# Minibinder variants against the DNA mimic protein DMP19

The target is the DNA mimic protein DMP19 C-terminal domain-containing protein from Gammaproteobacteria.

Target sequence: MNSEQAFEKSLLALEEKGFDGIREPERVLATIWSVEAEVNNGGFDQLFYNSAGDVAFYAAKALQSIGAYEMAAISQRALDLFGENGPPKDRDVRVEKLEKISEVNEEYLNQLDYDFTEYPDDIIELLSIYVQSNF

Starting binder sequence: MSRALRRRIIVMLAYHYFVRIREVAGRDEELAERLLERLGEIERIAEEDYEEALRRLRELGSEINRVLR

Here is the predicted structure of the unmutated complex.
């Protein structure tokens, strides 16, 4: 199974069964895809604002699972702005907190967006290896 | 940034927004058709102008978010 097929399977599984109802490799791929799509499009602020933010709490762990340690660390710094428990799964609660976080941390979040989208890990290679081993 | 990575990012975002536009179609089929046309236009220019494609994808995403809340 190639990486694109594995992502499609994982996104469909997440939609049909929810985060807790799917396999760990599916959680990893669906989370990474959602984080990459939102951050590349509108930064971590957009990730936390949109429904994809419901899985944002898992971003750093998912990236660690494939060996993307630099991007995992960057993601963890963004998650830490919400405190010890990370971004709430409940979107209304998360967006309310985000308004204060974004107001105070605009430049810091912009730097994290830049750092993440520089792709300091070879994500294409790491994902290829992960999919071969787990799908 | 390599060409392979740029292509992956565009493909990833196009698929992401294609899925979200299907949600828009559940509320407003005519709007969804217009959004799909915009997505197709963006995909056509992506090989020639990656940065402009990203800018247009951001605009498209913002509109989808406003519709879907």
């Amino acid at each position: 199974m190639n990486s694109e097929q594995a992502f499609e399977k994982s996104l469909l599984a997440l939609e049909e069964k929810g985060f807790d109802g799917i396999r760990e490799p599916e959680r990893v791929l669906a989370t990474i895809w959602s984080v990459e799509a939102e951050v590349n499009n509108g930064g971590f602020d957009q990730l936390f604002y949109n429904s994809a933010g419901d899985v944002a709490f898992y971003a750093a762990k998912a990236l660690q699972s494939i060996g993307a340690y630099e991007m995992a660390a960057i993601s963890q710094r963004a998650l830490d702005l919400f405190g010890e428990n990370g971004p709430p799964k409940d979107r209304d609660v998360r967006v309310e907190k985000l308004e204060k976080i974004s107001e105070v941390n605009e430049e810091y979040l912009n730097q994290l967006d830049y750092d993440f989208t520089e792709y300091p890990d070879d994500i294409i290679e790491l994902l290829s290896i992960y999919v071969q081993s787990n799908f | 940034m390599s060409r392979a990575l740029r292509r992956r990012i565009i493909v990833m975002l196009a698929y992401h927004y294609f899925v979200r536009i299907r949600e828009v179609a559940g509320r407003d089929e005519e709007l969804a058709e217009r959004l799909l046309e915009r997505l197709g236009e963006i995909e056509r220019i992506a090989e020639e102008d990656y940065e402009e494609a990203l800018r247009r994808l951001r605009e498209l995403g913002s509109e989808i978010n406003r519709v879907l809340r």

All structures and binding effects here are inferred by computation, not observed in experiments.

## Helix 1 and its neighbours in helix 3

Problem: Binder R8, in helix 1, forms a salt bridge with target E36 and rests against I124. Is R8N a predicted gain-of-affinity mutation?

Solution: No, predicted affinity falls sharply, and the variant has no reliable docking position. Asparagine is short and neutral, so it probably cannot replace either the charge pairing or the nonpolar contact.

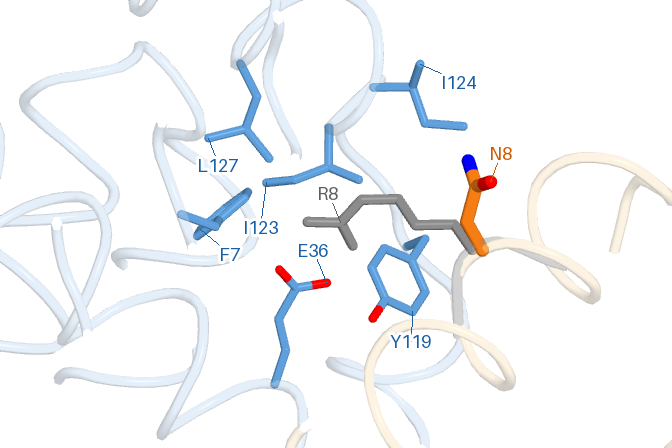
R8N overlaid on the parent's pose near target E36 and I124, with the old side chain gray, the new one orange and target residues blue. The close-ups each come from a single predicted structure, whose polar contacts are dashed; the text follows the consensus of the predictions, so the two can differ.

Problem: Binder M1 grazes target T117 and Y119, M12 lies against W33, E36 and A37, and L54 makes no lasting contact. Could M1F, M12F and L54Y together weaken the modelled interaction?

Solution: Yes, they likely weaken it, and the binder's placement becomes uncertain. A rigid ring may fit poorly where flexible M12 lay, though any of the mutations could be responsible.

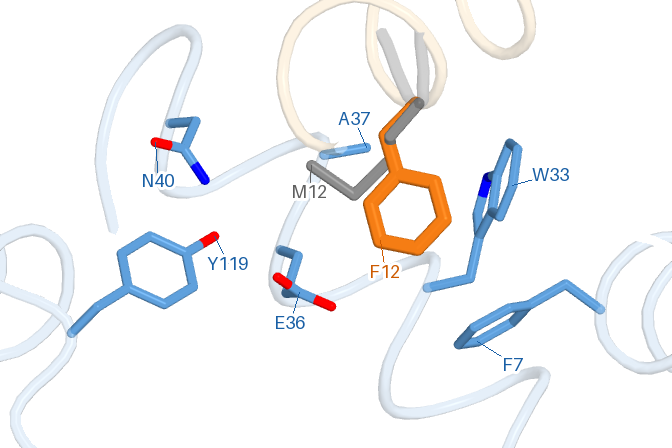
M12F beside target W33, E36 and A37.

Problem: Binder A4 brushes target I124, R8 pairs with E36, and L57 has a backbone hydrogen bond with N41. The claim is that A4M, R8F and L57F would impair predicted recognition. True?

Solution: True, and severely, with no dependable complex modelled. Losing the salt bridge is a plausible cause, as with R8N, but the other mutations may contribute.

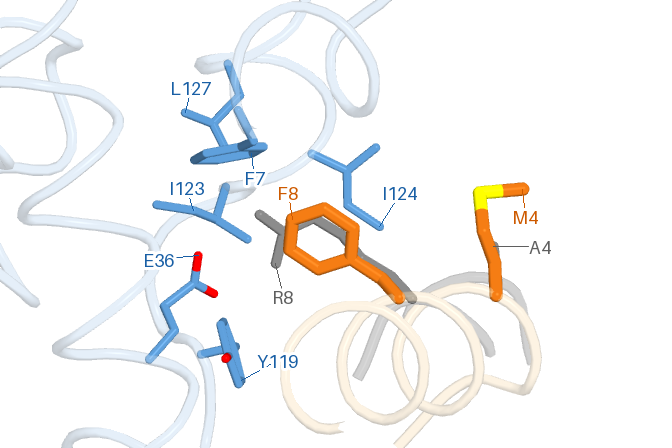
R8F and A4M near target F7, E36 and I124.

Problem: Binder Y17, in helix 1, lies against target N41 and hydrogen-bonds to it. Does Y17N leave predicted affinity intact?

Solution: Predicted affinity actually increases, and this variant becomes the parent sequence. N17 only skims target N41, but binder L13 now reaches N40 and N41, and R8 reaches F7. Binder I9 loses target N40, and Y15 loses E8. Removing the ring may let the helix settle more favourably.

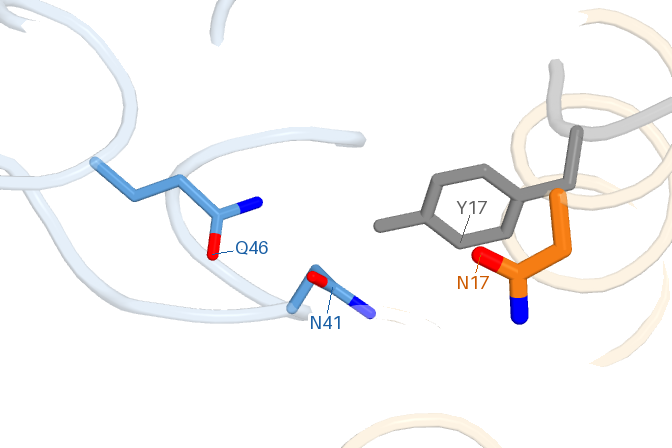
Y17N near target N41 and Q46.

## The flanks at target Y119 and N50

Problem: Binder L5, early in helix 1, sits against target Y119 and I124. Does L5W bring a gain in predicted affinity?

Solution: No, it brings a large loss. W5 keeps both partners and adds target D122 and I123, but binder R8 loses target F7 and H16 loses W33. The bulky ring may shift the helix at the expense of contacts farther along.

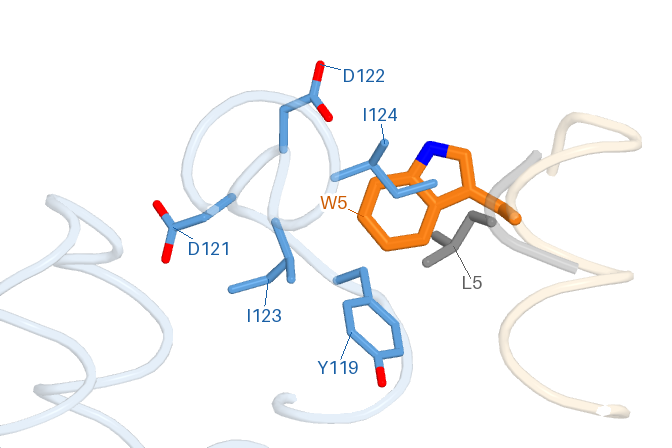
L5W among target Y119, D122, I123 and I124.

Problem: Binder N65, in helix 3, hydrogen-bonds to target Q46 and N50. Could N65L weaken the computed interaction?

Solution: Unlikely; it should stay similar, and the parent sequence is kept. L65 gives up the hydrogen bonds but leans on Q46. Binder R20 gains a salt bridge with target E38, while H16 loses W33. These changes may roughly cancel.

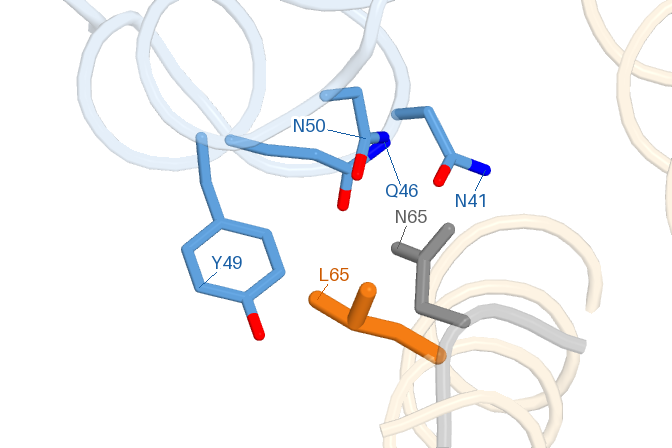
N65L beside target Q46 and N50.

## The patches around target W33, Y119 and N41

Problem: Binder M1 lightly touches target T117 and Y119, A4 brushes I124, and M12 lies against W33, E36 and A37. Is it true that M1S, A4V and M12N would impair predicted recognition?

Solution: Not true; it would improve, making this the parent sequence. S1 has no lasting contact, V4 meets target I124, and N12 rests on W33 and A37 while hydrogen-bonding to their backbone. Binder Y15 gains target L11, R22 pairs with E15, and R58 adds a backbone hydrogen bond with N41, although L5 loses I124 and H16 loses W33. The new polar contacts may help, but no single mutation can take the credit.

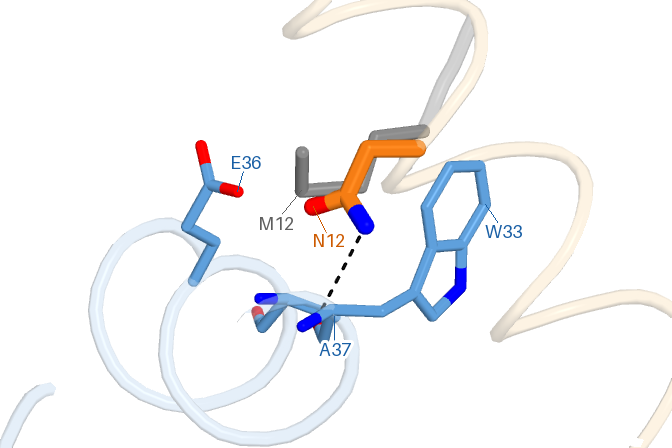
M12N beside target W33, E36 and A37.

Problem: Binder L5 now rests on target Y119, R7 has no regular partner, and R20 grazes E38 and N50. Does predicted affinity survive L5W, R7A and R20V?

Solution: No, it drops steeply, and no convincing binding mode emerges. Tryptophan's bulk is the leading suspect, since L5W alone was already costly.

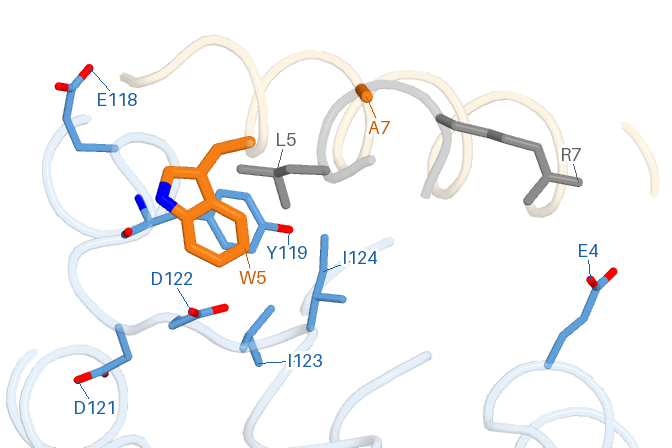
L5W and R7A near target Y119, D122 and I124.

Problem: Binder R7 makes no lasting contact, I9 lies on target Y119, and G61 in helix 3 skims N41. Do R7F, I9L and G61R raise predicted affinity?

Solution: No, they greatly reduce it, leaving the binder without a trustworthy placement. Arginine may crowd target N41 where glycine left room, but the mutations' effects cannot be separated.

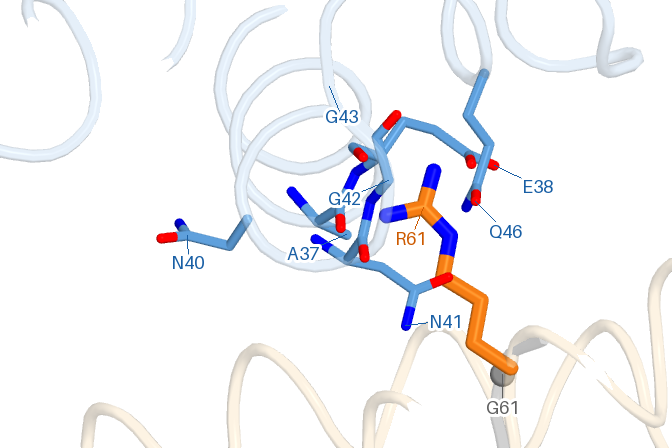
G61R overlaid on the parent's pose near target N40, N41 and Q46.

Problem: Binder L5 contacts target Y119, R7 has no regular partner, S62 grazes N41, and N65 hydrogen-bonds to Q46 and N50. Could L5R, R7M, S62A and N65R weaken the modelled interaction?

Solution: Yes, likely by a wide margin, and the docking becomes unreliable. Long, charged side chains may fit poorly at binder position 5 or 65. Losing N65's hydrogen bonds seems insufficient as an explanation, because N65L was tolerated.

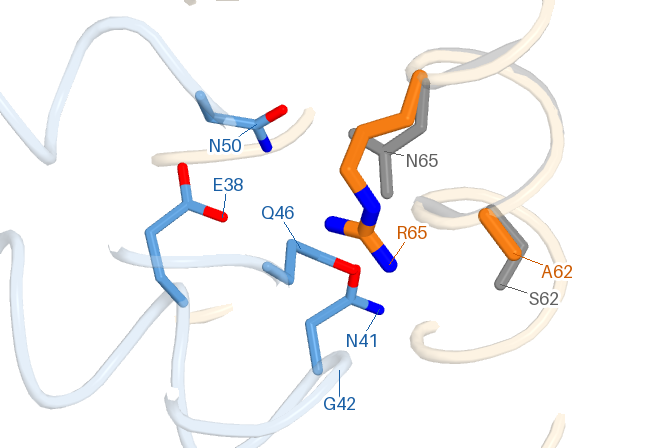
N65R and S62A overlaid on the parent's pose near target N41, Q46 and N50.

Problem: Binder V4 touches target I124 and L5 touches Y119, while S1 and V67 make no lasting contact. The claim is that S1M, V4A, L5Q and V67A would impair predicted recognition. True?

Solution: Not true; it would improve, and this becomes the parent sequence. The restored M1 lies on target Y119, A4 only brushes I124, and Q5 meets both. A67 stays clear of the target, and binder R58 now rests against N41. Slim, neutral glutamine may suit this edge of the site, though its contribution is not isolated.

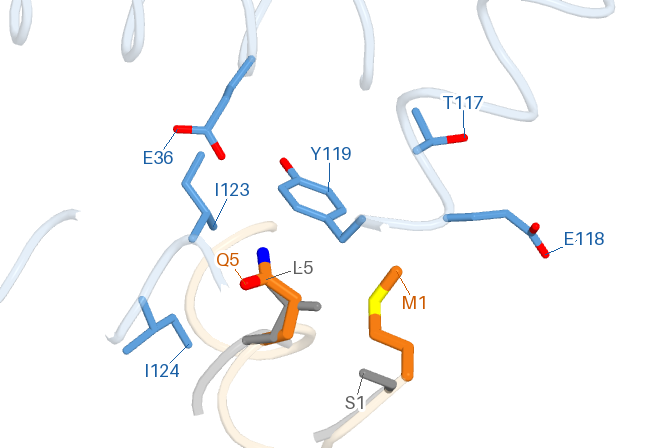
L5Q and S1M near target T117, Y119 and I124.

## The contact face of helix 1 and the positions behind it

Problem: Binder A14, in helix 1, has no regular target partner. Does A14I leave predicted affinity intact?

Solution: No, predicted affinity drops. I14 also stays off the target, and binder L57 gains a backbone hydrogen bond with target N41, so the contacts do not explain the loss. The larger, branched side chain might disturb the binder's own fold.

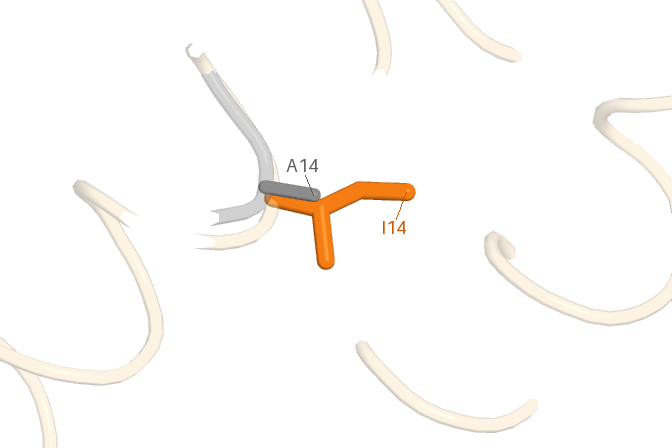
A14I, with no target residue near enough to be drawn.

Problem: Binder R8 pairs with target E36 and touches F7 and I124, while I9 lies on N40 and Y119. Binder L13 meets target A37, N40 and N41, and R20 grazes E38 and N50. Are R8E, I9M, L13Y and R20K a predicted gain-of-affinity combination?

Solution: No, predicted affinity falls heavily, with no credible docked structure. Binder E8 would probably repel target E36, and Y13 may be too bulky, but neither is tested alone.

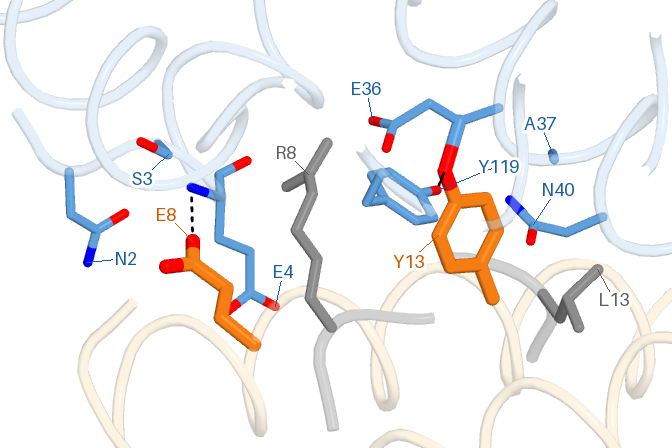
L13Y and R8E near target E36, A37 and N40.

Problem: Binder A32, in helix 2, makes no lasting target contact. Could A32G weaken the computed interaction?

Solution: Unlikely; it should stay similar, and the parent sequence stands. G32 is also off the interface, which probably explains the tolerance, although binder R69 loses its contact with target Y49.

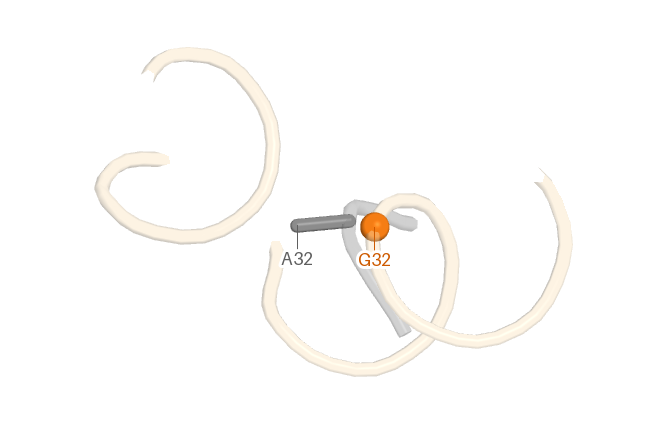
A32G, with no target residue within drawing range.

Problem: Binder A4 brushes target I124, Q5 meets Y119 and I124, Y15 lies on L11 and W33, and A53 has no regular partner. Is it true that A4R, Q5R, Y15F and A53Y would impair predicted recognition?

Solution: True, and greatly. R4 rests on target I124, R5 keeps only Y119, and F15 keeps W33 but trades L11 for E8. Y53 stays off the target, and binder R69 loses Y49. Crowding by adjacent arginines or loss of the tyrosine hydroxyl could matter, but the cause is unresolved.

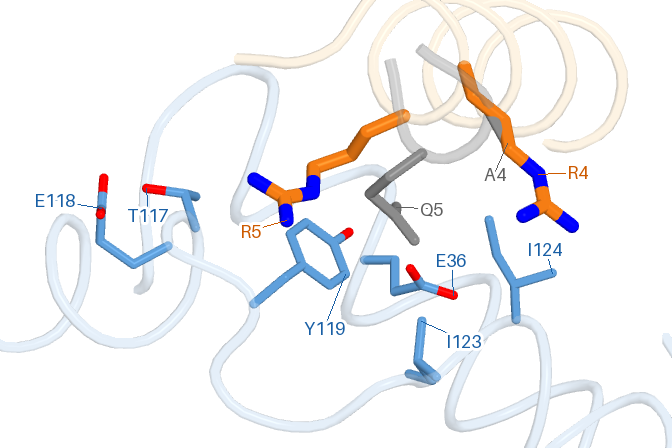
Q5R and A4R near target Y119, I123 and I124.

Problem: Binder N12 touches target W33 and A37 and hydrogen-bonds to their backbone, while A32 and A46 sit off the interface in helix 2. Do N12M, A32G and A46S preserve predicted affinity?

Solution: Yes, it is about the same, and the parent sequence is retained. M12 lies against target W33, E36 and A37, while G32 and S46 make no lasting contact. Binder R8 loses target F7, and Y15 loses L11. Methionine's packing may substitute for the hydrogen bonds, so asparagine does not appear essential.

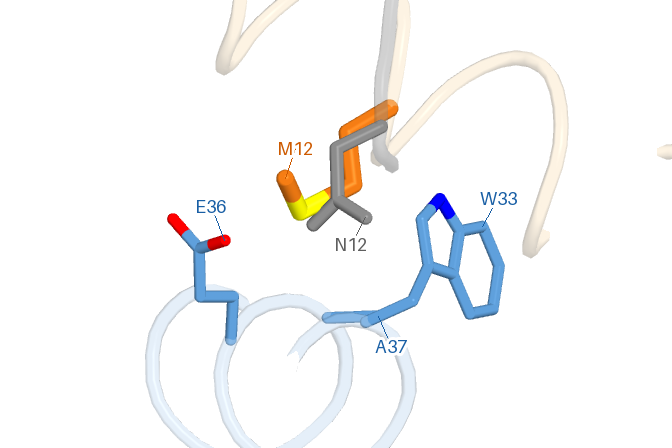
N12M beside target W33, E36 and A37.

Problem: Binder Y15 lies against target L11 and W33. Is L in its place, the mutation Y15L, a predicted gain in affinity?

Solution: No, it is a large predicted loss. L15 hardly reaches target W33 and no longer meets L11, and binder R8 loses F7. Leucine probably lacks the reach and flat aromatic face needed to cover this patch.

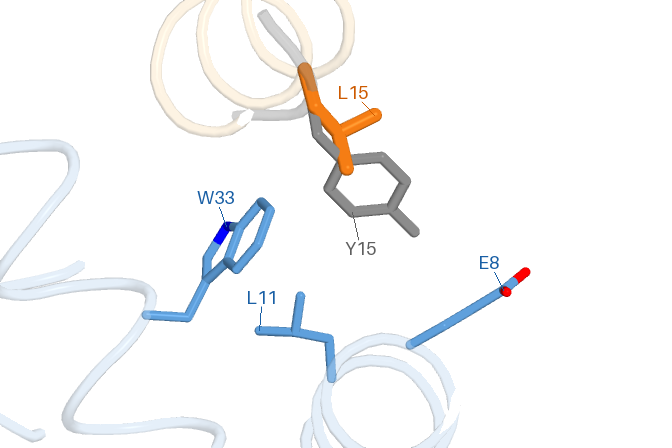
Y15L near target E8, L11 and W33.

## The whole interface

The best design overall carries L5Q, M12N, Y17N and V67A. It has a confidently modelled interface and is predicted to bind far better than the starting binder.

Final binder sequence: MSRAQRRRIIVNLAYHNFVRIREVAGRDEELAERLLERLGEIERIAEEDYEEALRRLRELGSEINRALR

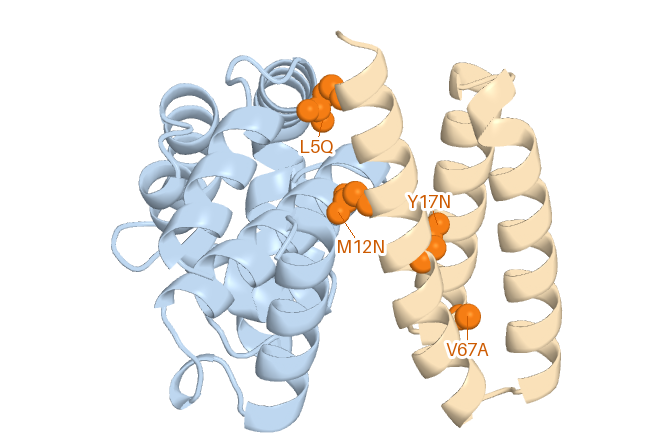
The final complex, with the target pale blue, the binder pale orange and side chains that differ from the start as orange spheres.

The predictions favor an interface carried mainly by helix 1. Binder position 8 suits a long, positive side chain that pairs with target E36 and lies along F7 and I124. Position 15 suits tyrosine against target L11 and W33. Position 12 accepts asparagine or methionine beside target W33 and A37, and position 17 does better with small asparagine than with tyrosine.

Binder position 5 suits a moderately sized, neutral residue, glutamine or leucine, at target Y119 and I124. Nonpolar I9 and L13 cover target Y119, A37, N40 and N41, H16 hydrogen-bonds to E38, and R58 to the N40 backbone, though these are never varied alone. Binder position 65 tolerates asparagine or leucine near target Q46.

The predictions argue against removing R8's charge, tryptophan at position 5, isoleucine at 14 and leucine at 15. Arginine at 5 or 61 and larger rings at 12 or 13 are also doubtful, although they appear only in combinations.